# A nanobody against a DUF35 domain, side chain by side chain

The surface this nanobody covered was a patch of beta strands rich in valine and threonine, bordered by loops carrying a mix of greasy, polar and charged side chains. It belongs to a DUF35 domain-containing protein from Actinomycetaceae. Every structure and binding effect described here was computed, and none was measured.

The target sequence: MAPCAGEVVSVDEVAVFRPHPDKPEPSYVWTGFRIVDGVMTATVVGGYDATEYPDGYVNAVDVTVGETLELPHAGRATLLDVMPASAPGAHGTVTFCWEPSPELLSTPSA

The starting nanobody: EVQLVESGGGVVQPGGSLRLSCVASRITVSRAAMAWYRQTPGNQRDWLATIFPGGFKSYADSVKGRFTVSRDNAKNTVYLQMNSLRPEDTALYYCRDIFRDYWGQGTLVTVSS

A model of the two together, with the target as the first chain:
């Protein structure tokens, strides 16, 4: 596994990932967890409201394990693992390397 | 105040179909990530399907091919079309605005012969 330069994060399918602890945005969900012919894929949706950052919303971008997705005004996410749900009533998870941008960290909460 | 009101639940035979509705107020469904969940007694709510801004849809494996999420932006309404219903689909069904964490009060679906 390649070293993560940021924080290793795990989230459940459609659980909201909020990389800034004091703000409601940006907010992301990972969904569409699947493994097809050994290829692990998930879909990222979310970001900022268009009024704050017109280019700050990611509209259903597929990411495979090993790929890095640039999230505008927020940071980079490198997908490390996909574990689809294993049973009824269970939920899948993804694990990614999160590298917040200095822009995200410098924005005040209020 | 944001309100999500589910309707369309009822009693249906196995193999039957049912369409649930979620009417939203004070949010615009076309700009929201709207999801359907269900809950049986003694269990946590299970995610079923989401429709995102821009029309992307995602489904839990347990309902893929049988359930379809959709929306009518003019009516500010999200739908769950449920086909090939089974007794294990009996549950209280909720809609949710995922990002804002608003929930409806639920509509009951009973699948029985």
């Amino acid at each position: 596994m390649a070293p993560c330069a940021g924080e290793v994060v795990s989230v459940d399918e459609v659980a909201v990932f909020r990389p800034h602890p004091d703000k409601p945005e940006p907010s992301y969900v990972w969904t569409g967890f699947r493994i097809v012919d050994g290829v692990m894929t998930a879909t990222v949706v979310g970001g900022y409201d268009a009024t704050e950052y017109p280019d700050g919303y990611v509209n259903a971008v597929d990411v495979t394990v090993g790929e890095t997705l640039e999230l505008p005004h927020a940071g980079r996410a490198t997908l490390l693992d996909v574990m689809p749900a294993s049973a009824p009533g269970a939920h899948g998870t993804v694990t990614f390397c999160w590298e917040p941008s200095p822009e995200l960290l410098s924005t005040p909460s209020a | 105040e944001v309100q999500l009101v589910e309707s369309g639940g009822g009693v249906v035979q196995p193999g039957g179909s049912l369409r649930l509705s979620c009417v939203a107020s004070r949010i615009t469904v076309s700009r929201a990530a709207m999801a359907w969940y269900r809950q049986t007694p003694g269990n946590q709510r299970d995610w079923l399907a989401t429709i995102f801004p821009g029309g992307f849809k995602s489904y839990a494996d347990s309902v893929k091919g049988r359930f379809t999420v959709s929306r009518d932006n003019a009516k500010n309404t999200v739908y769950l079309q449920m086909n090939s219903l089974r007794p294990e689909d009996t549950a209280l069904y909720y809609c949710r605005d995922i990002f804002r964490d608003y929930w409806g009060q639920g509509t009951l679906v009973t699948v029985s012969s």

Residues are numbered sequentially along each chain, so the binder's numbers follow no antibody scheme.

In the starting model, the binder's CDR2 loop laid F52, P53, F56 and S58 across the strands and neighbouring loops. F99 reached in from CDR3, and framework residue W47 rested against the target's E13 and V14. Each mutant was made from the best design so far and compared with it.

## CDR2 and CDR3 across the strands

The first mutant, P53D, was predicted to form a far worse interface than the starting design. The binder's proline had rested against the target's Y57, which aspartate only grazed, and the binder's S58 also lost its close fit with the target's T31. Proline offers a nonpolar ring and stiffens a loop, so a charged, more flexible replacement may have cost both contact and shape.

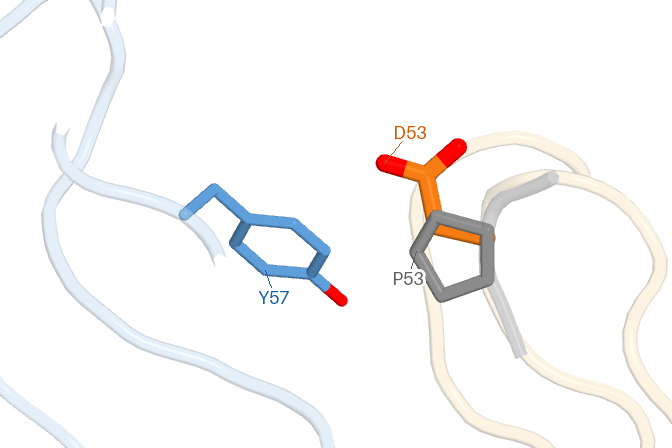
P53D beside the target's Y57, with the old side chain in gray, the new one in orange and target residues in blue. Each close-up shows one of several predicted models, with close polar atoms joined by dashes; only those that persist from model to model count as bonds in the text.

With F56N, modelled binding moved sharply downward. The binder's F56 had covered the target's T43 and A60, and the mutant could not be placed reliably on the target. Those two residues offer methyl groups, which probably suited a broad aromatic ring better than a small polar amide.

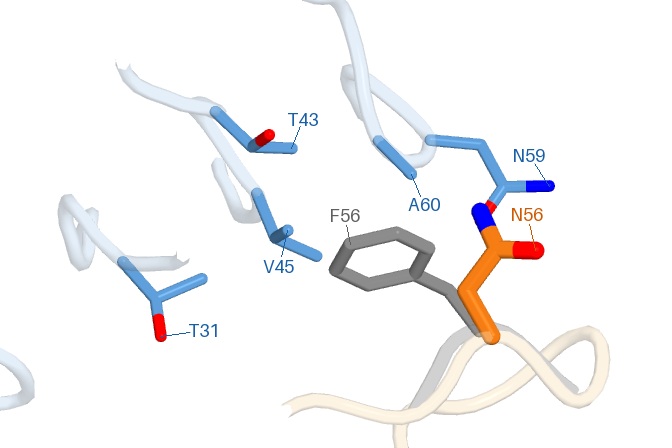
F56N laid onto the earlier design's pose, near the target's T43, V45 and A60.

The predicted consequence of F52V together with F56Y was greatly weakened binding. The binder's F52 had sat on the target's V29, T31 and V45, all in strands, and the new complex was too uncertain to read. Valine shortens the reach at one position while tyrosine adds a hydroxyl at the other. Either could have done the damage.

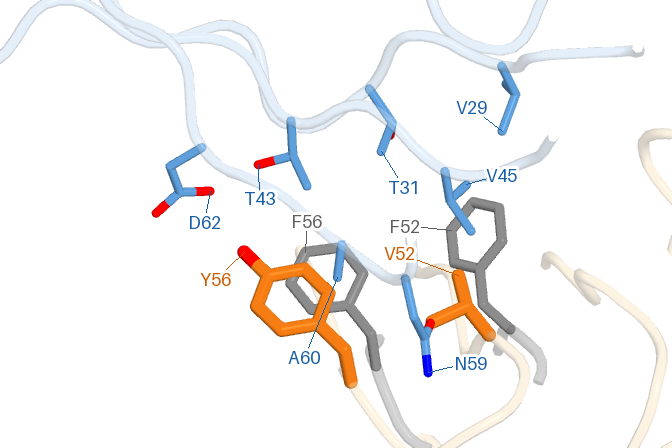
F52V and F56Y with the target's V29, T31, T43, V45 and A60.

Per the model, pairing F52H with I98V probably lowered affinity a great deal, and no dependable binding arrangement emerged. Histidine keeps a ring but brings polar nitrogens to a spot flanked by target valines. The binder's I98, in CDR3, had only brushed the target's V14, V16 and V29. That made F52H the likelier cause, though neither substitution was tested alone.

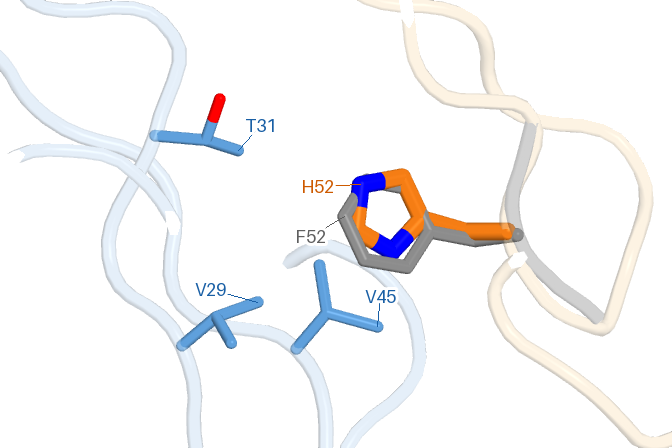
F52H laid onto the earlier design's pose, with the target's V29, T31 and V45.

When F56T was combined with F99N, predicted binding went down steeply. The binder's F99 had nestled among the target's V16, S27, Y28, V29 and G46, while its backbone hydrogen-bonded to the target's R18. The mutant had no trustworthy placement. Losing two large hydrophobic rings at once plausibly explained this, but their shares could not be separated.

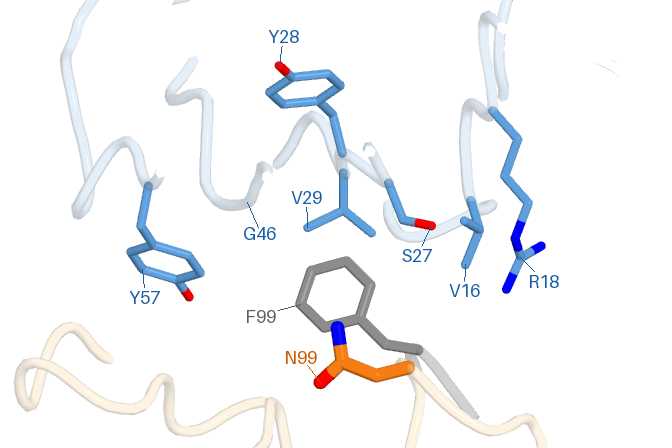
F99N laid onto the earlier design's pose, among the target's V16, R18, S27, Y28, V29 and G46.

Benchmarked against the starting design, the mutant carrying F52P and S58A ranked far lower for predicted binding. The binder's S58 had hydrogen-bonded to the target's T31 and to the backbone of its G32, which alanine's side chain cannot do. Proline, meanwhile, removed the aromatic ring at position 52 and constrained the backbone. The model gave no clear complex, and either change could have been responsible.

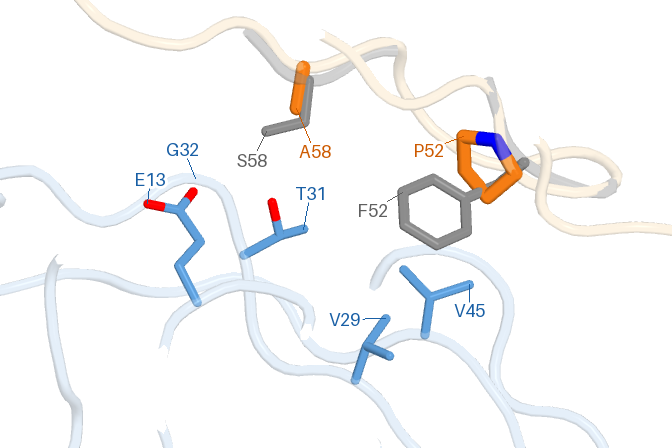
F52P and S58A laid onto the earlier design's pose, near the target's V29, T31, G32 and V45.

S58N alone gave an interface that was likely worse than the starting one. Asparagine still hydrogen-bonded to the target's T31 and also reached its E13, but it gave up serine's snug fit against T31 and the bond to the G32 backbone. A new hydrogen bond apparently did not make up for a poorer fit. The starting nanobody remained the best design so far.

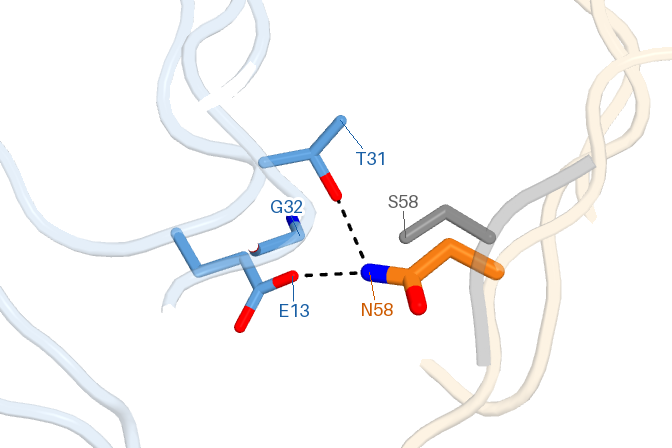
S58N with the target's E13, T31 and G32.

## The CDR1 loop

With R31N, modelled binding moved upward, and this mutant became the best design so far. Neither the binder's arginine nor the asparagine replacing it held a steady contact with the target, so direct contacts did not explain the gain. Removing a long, flexible, charged side chain may have helped indirectly.

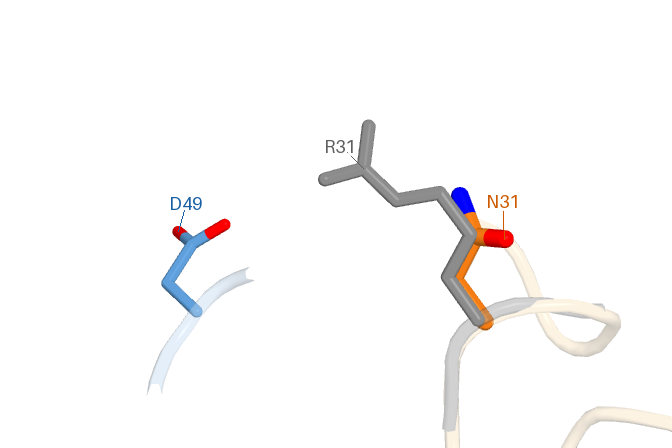
The binder's R31N substitution near the target's D49.

The predicted consequence of T28I, added on top of R31N, was roughly preserved binding. Binder position 28 made no lasting contact as either threonine or isoleucine, so the extra hydrophobic surface presumably had nothing to cover. The substitution was not carried forward.

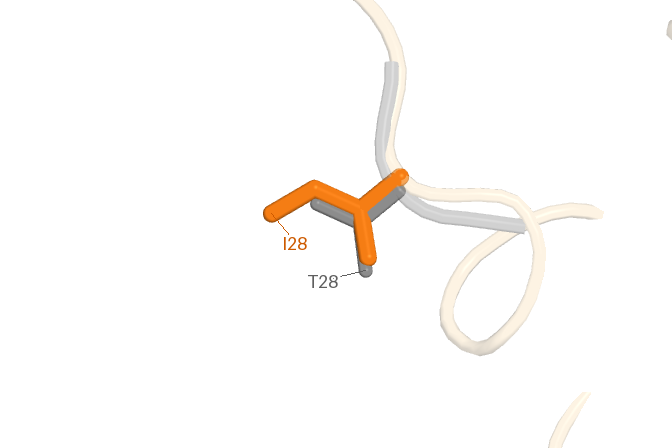
The binder's T28I substitution, with no target residue close enough to be drawn.

## The phenylalanines and their neighbours

Per the model, F52W with I98M probably cut affinity severely. The binder's F52 contacts with the target's V29, T31 and V45 gave way to an unresolved complex. Both replacements were hydrophobic, so greasiness alone was not enough. Tryptophan may have been too bulky, or flexible methionine a poor stand-in for branched isoleucine.

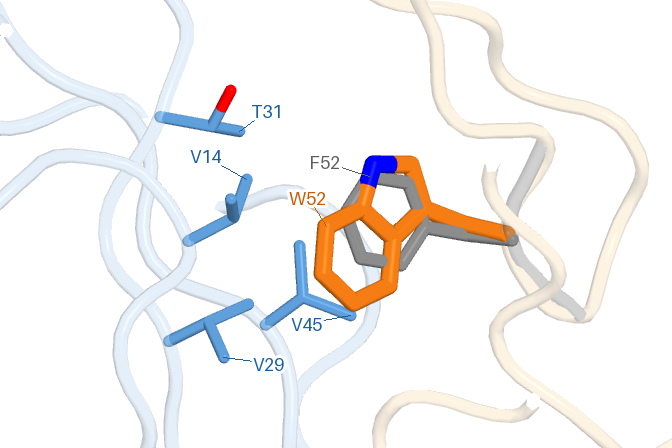
F52W laid onto the earlier design's pose, with the target's V14, V29, T31 and V45.

When P53F and F56I were made together, predicted binding fell a long way. In the best design so far, the backbone of the binder's P53 hydrogen-bonded to the target's N59, and F56 still covered the target's T43 and A60. The mutant could not be positioned with any certainty. It had gained an aromatic ring at one position and lost one at another, leaving the cause open.

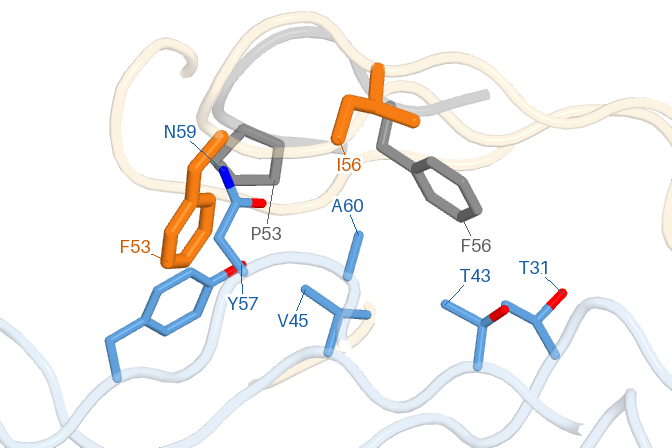
P53F and F56I with the target's T43, Y57, N59 and A60.

Set against the best design so far, F56I by itself also ranked far lower for predicted binding, again without a reliable complex. This substitution was therefore sufficient for a large loss, and the previous mutant said little about P53F. Since hydrophobic isoleucine fared badly, as polar asparagine had, the target's T43 and A60 seemed to favor phenylalanine's flat shape and reach.

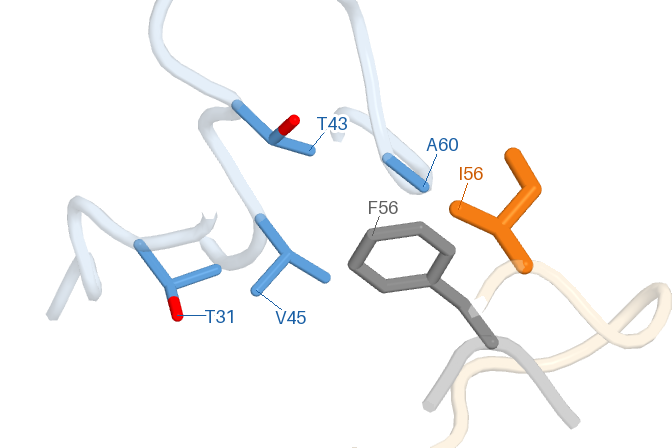
F56I with the target's T31, T43, V45 and A60.

The interface of the F56L and F99N mutant was likely far worse than that of the best design so far. Leucine kept binder position 56 greasy but not flat, while asparagine put a small amide where F99 had met the target's V16, Y28 and V29. No convincing placement was found, and the pairing prevented a verdict on leucine alone.

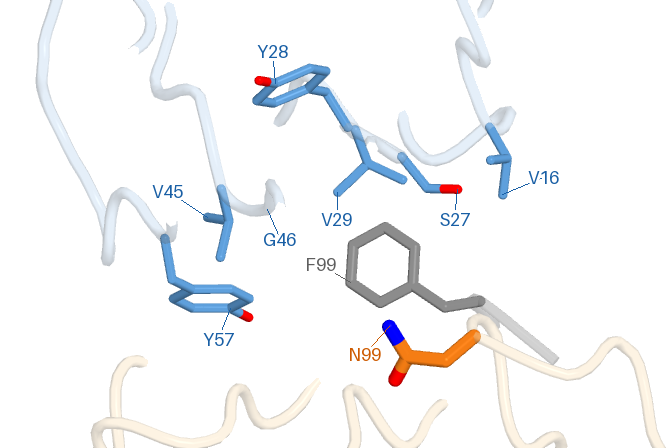
F99N laid onto the earlier design's pose, near the target's V16, S27, Y28, V29 and G46.

With F56R and F99W, modelled binding moved steeply downward, and the new contacts could not be established. Arginine brought a charge to the spot over the target's T43 and A60, and tryptophan needed more room than the binder's F99 had occupied. Because both single substitutions at position 56 had caused large losses, arginine might have accounted for this without any help from tryptophan.

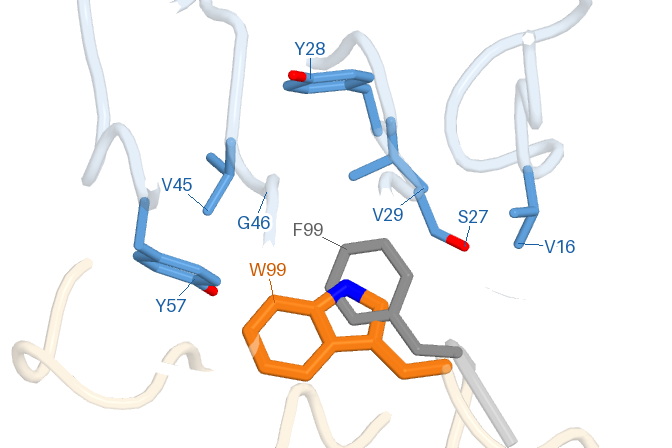
F99W laid onto the earlier design's pose, among the target's V16, S27, Y28, V29 and G46.

## Binder position 58 and the target's T31

The predicted consequence of S58T was weakened binding. Threonine kept both the hydrogen bond and the close contact that serine made with the target's T31, and the binder's F56 even picked up the target's V45. The contacts thus offered no clear reason for the loss, although the added methyl group may have been awkward to accommodate.

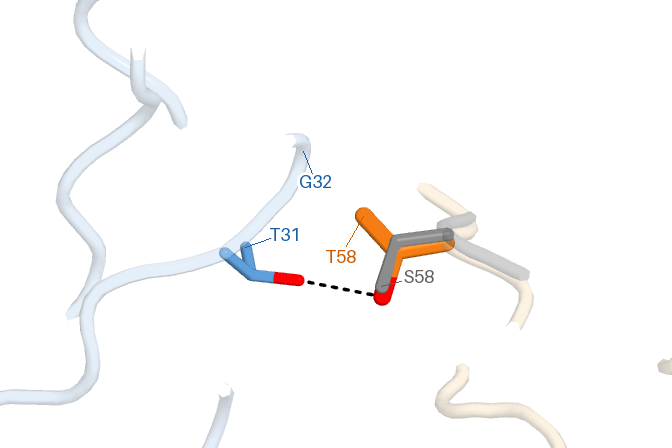
S58T with the target's T31 and G32.

Per the model, S58D probably lowered affinity. Aspartate hydrogen-bonded to the target's T31 and G32 backbone, but it lost the snug contact with T31 and put a negative charge near the target's E13. Repulsion may have contributed. Still, neutral asparagine and threonine had also lost ground while bonding to T31, which suggested a more general preference for serine's small size.

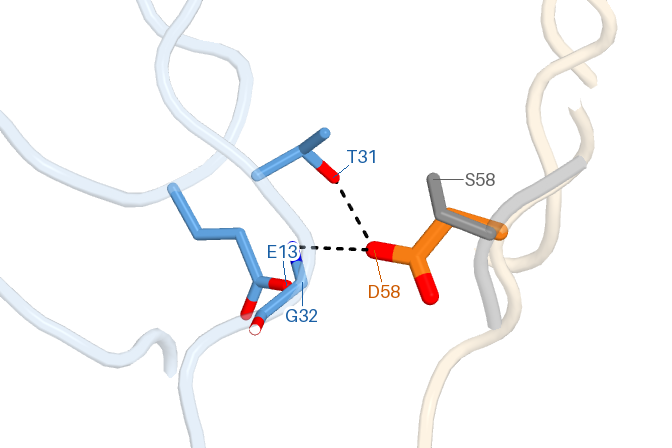
S58D with the target's E13, T31 and G32.

## The flanks of CDR2

With T50S, predicted binding went up, and the substitution joined R31N in the best design so far. Binder position 50 only skimmed the target's V14, both before and after, so the contacts left the gain unexplained. Dropping a methyl group while keeping the hydroxyl may have let nearby side chains settle more comfortably.

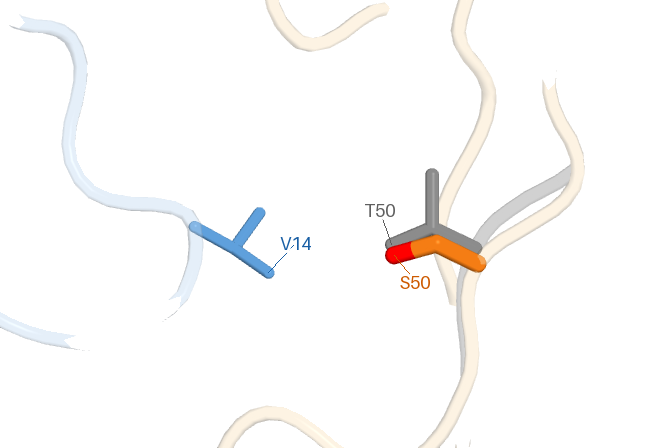
The binder's T50S substitution beside the target's V14.

Compared with that design, the mutant adding G54Y and K57T ranked higher for predicted binding, and both substitutions were kept. The binder's G54 had made only glancing contact with the target's N59. Tyrosine lay against the target's A50, Y57 and N59 and hydrogen-bonded to the A50 backbone, a good match for a side chain with both a ring and a hydroxyl. Binder position 57 had no steady contact as lysine or threonine.

Elsewhere, the binder's N31 now hydrogen-bonded to the target's D49 and to both the side chain and backbone of its T51. In exchange, the binder's F52 lost contact with the target's T31, and its P53 lost the backbone bond to the target's N59. Tyrosine looked like the main contributor, but no mutant separated it from K57T.

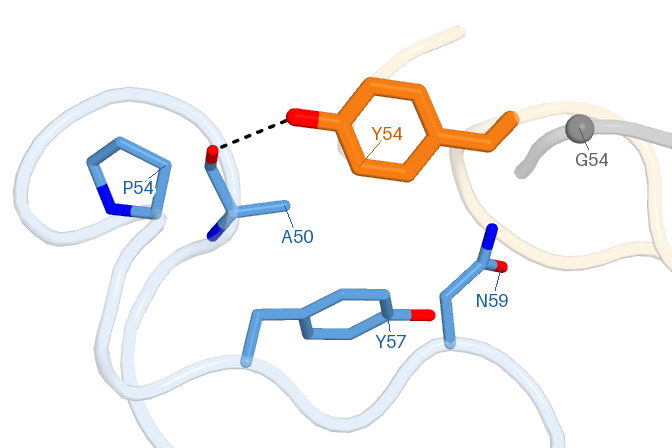
The binder's G54Y substitution with the target's A50, P54, Y57 and N59.

## The whole interface

The best design overall carried R31N, T50S, G54Y and K57T. It was predicted to bind far better than the starting nanobody, and its interface was modelled with confidence.

Its sequence: EVQLVESGGGVVQPGGSLRLSCVASRITVSNAAMAWYRQTPGNQRDWLASIFPYGFTSYADSVKGRFTVSRDNAKNTVYLQMNSLRPEDTALYYCRDIFRDYWGQGTLVTVSS

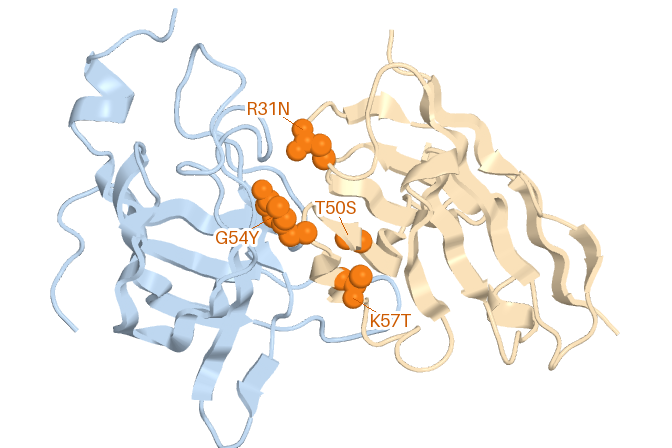
The final complex, with the target in pale blue, the binder in pale orange and the side chains that differ from the start as orange spheres.

The predictions favored a binder with three phenylalanines: F52 on the target's V29 and V45, F56 on its T31, T43 and A60, and F99 among its V16, S27, Y28, V29 and G46. Every mutant that replaced one fared far worse, though only F56 was changed in isolation. The binder's W47 and I98 added hydrophobic cover at the target's V14.

Around that core, the predictions favored a small hydroxyl at binder position 58 to bond with the target's T31, and serine over threonine at binder position 50. Toward the target's loops, the preferred design used P53 and Y54 against the target's A50 and Y57, and the amide of N31 against its D49 and T51. They argued against aspartate at binder position 53, larger side chains at 58, and trading the flat ring at 56 for a polar or branched side chain. On this surface, the modelled preference was for keeping the aromatic core intact and refining the positions around it.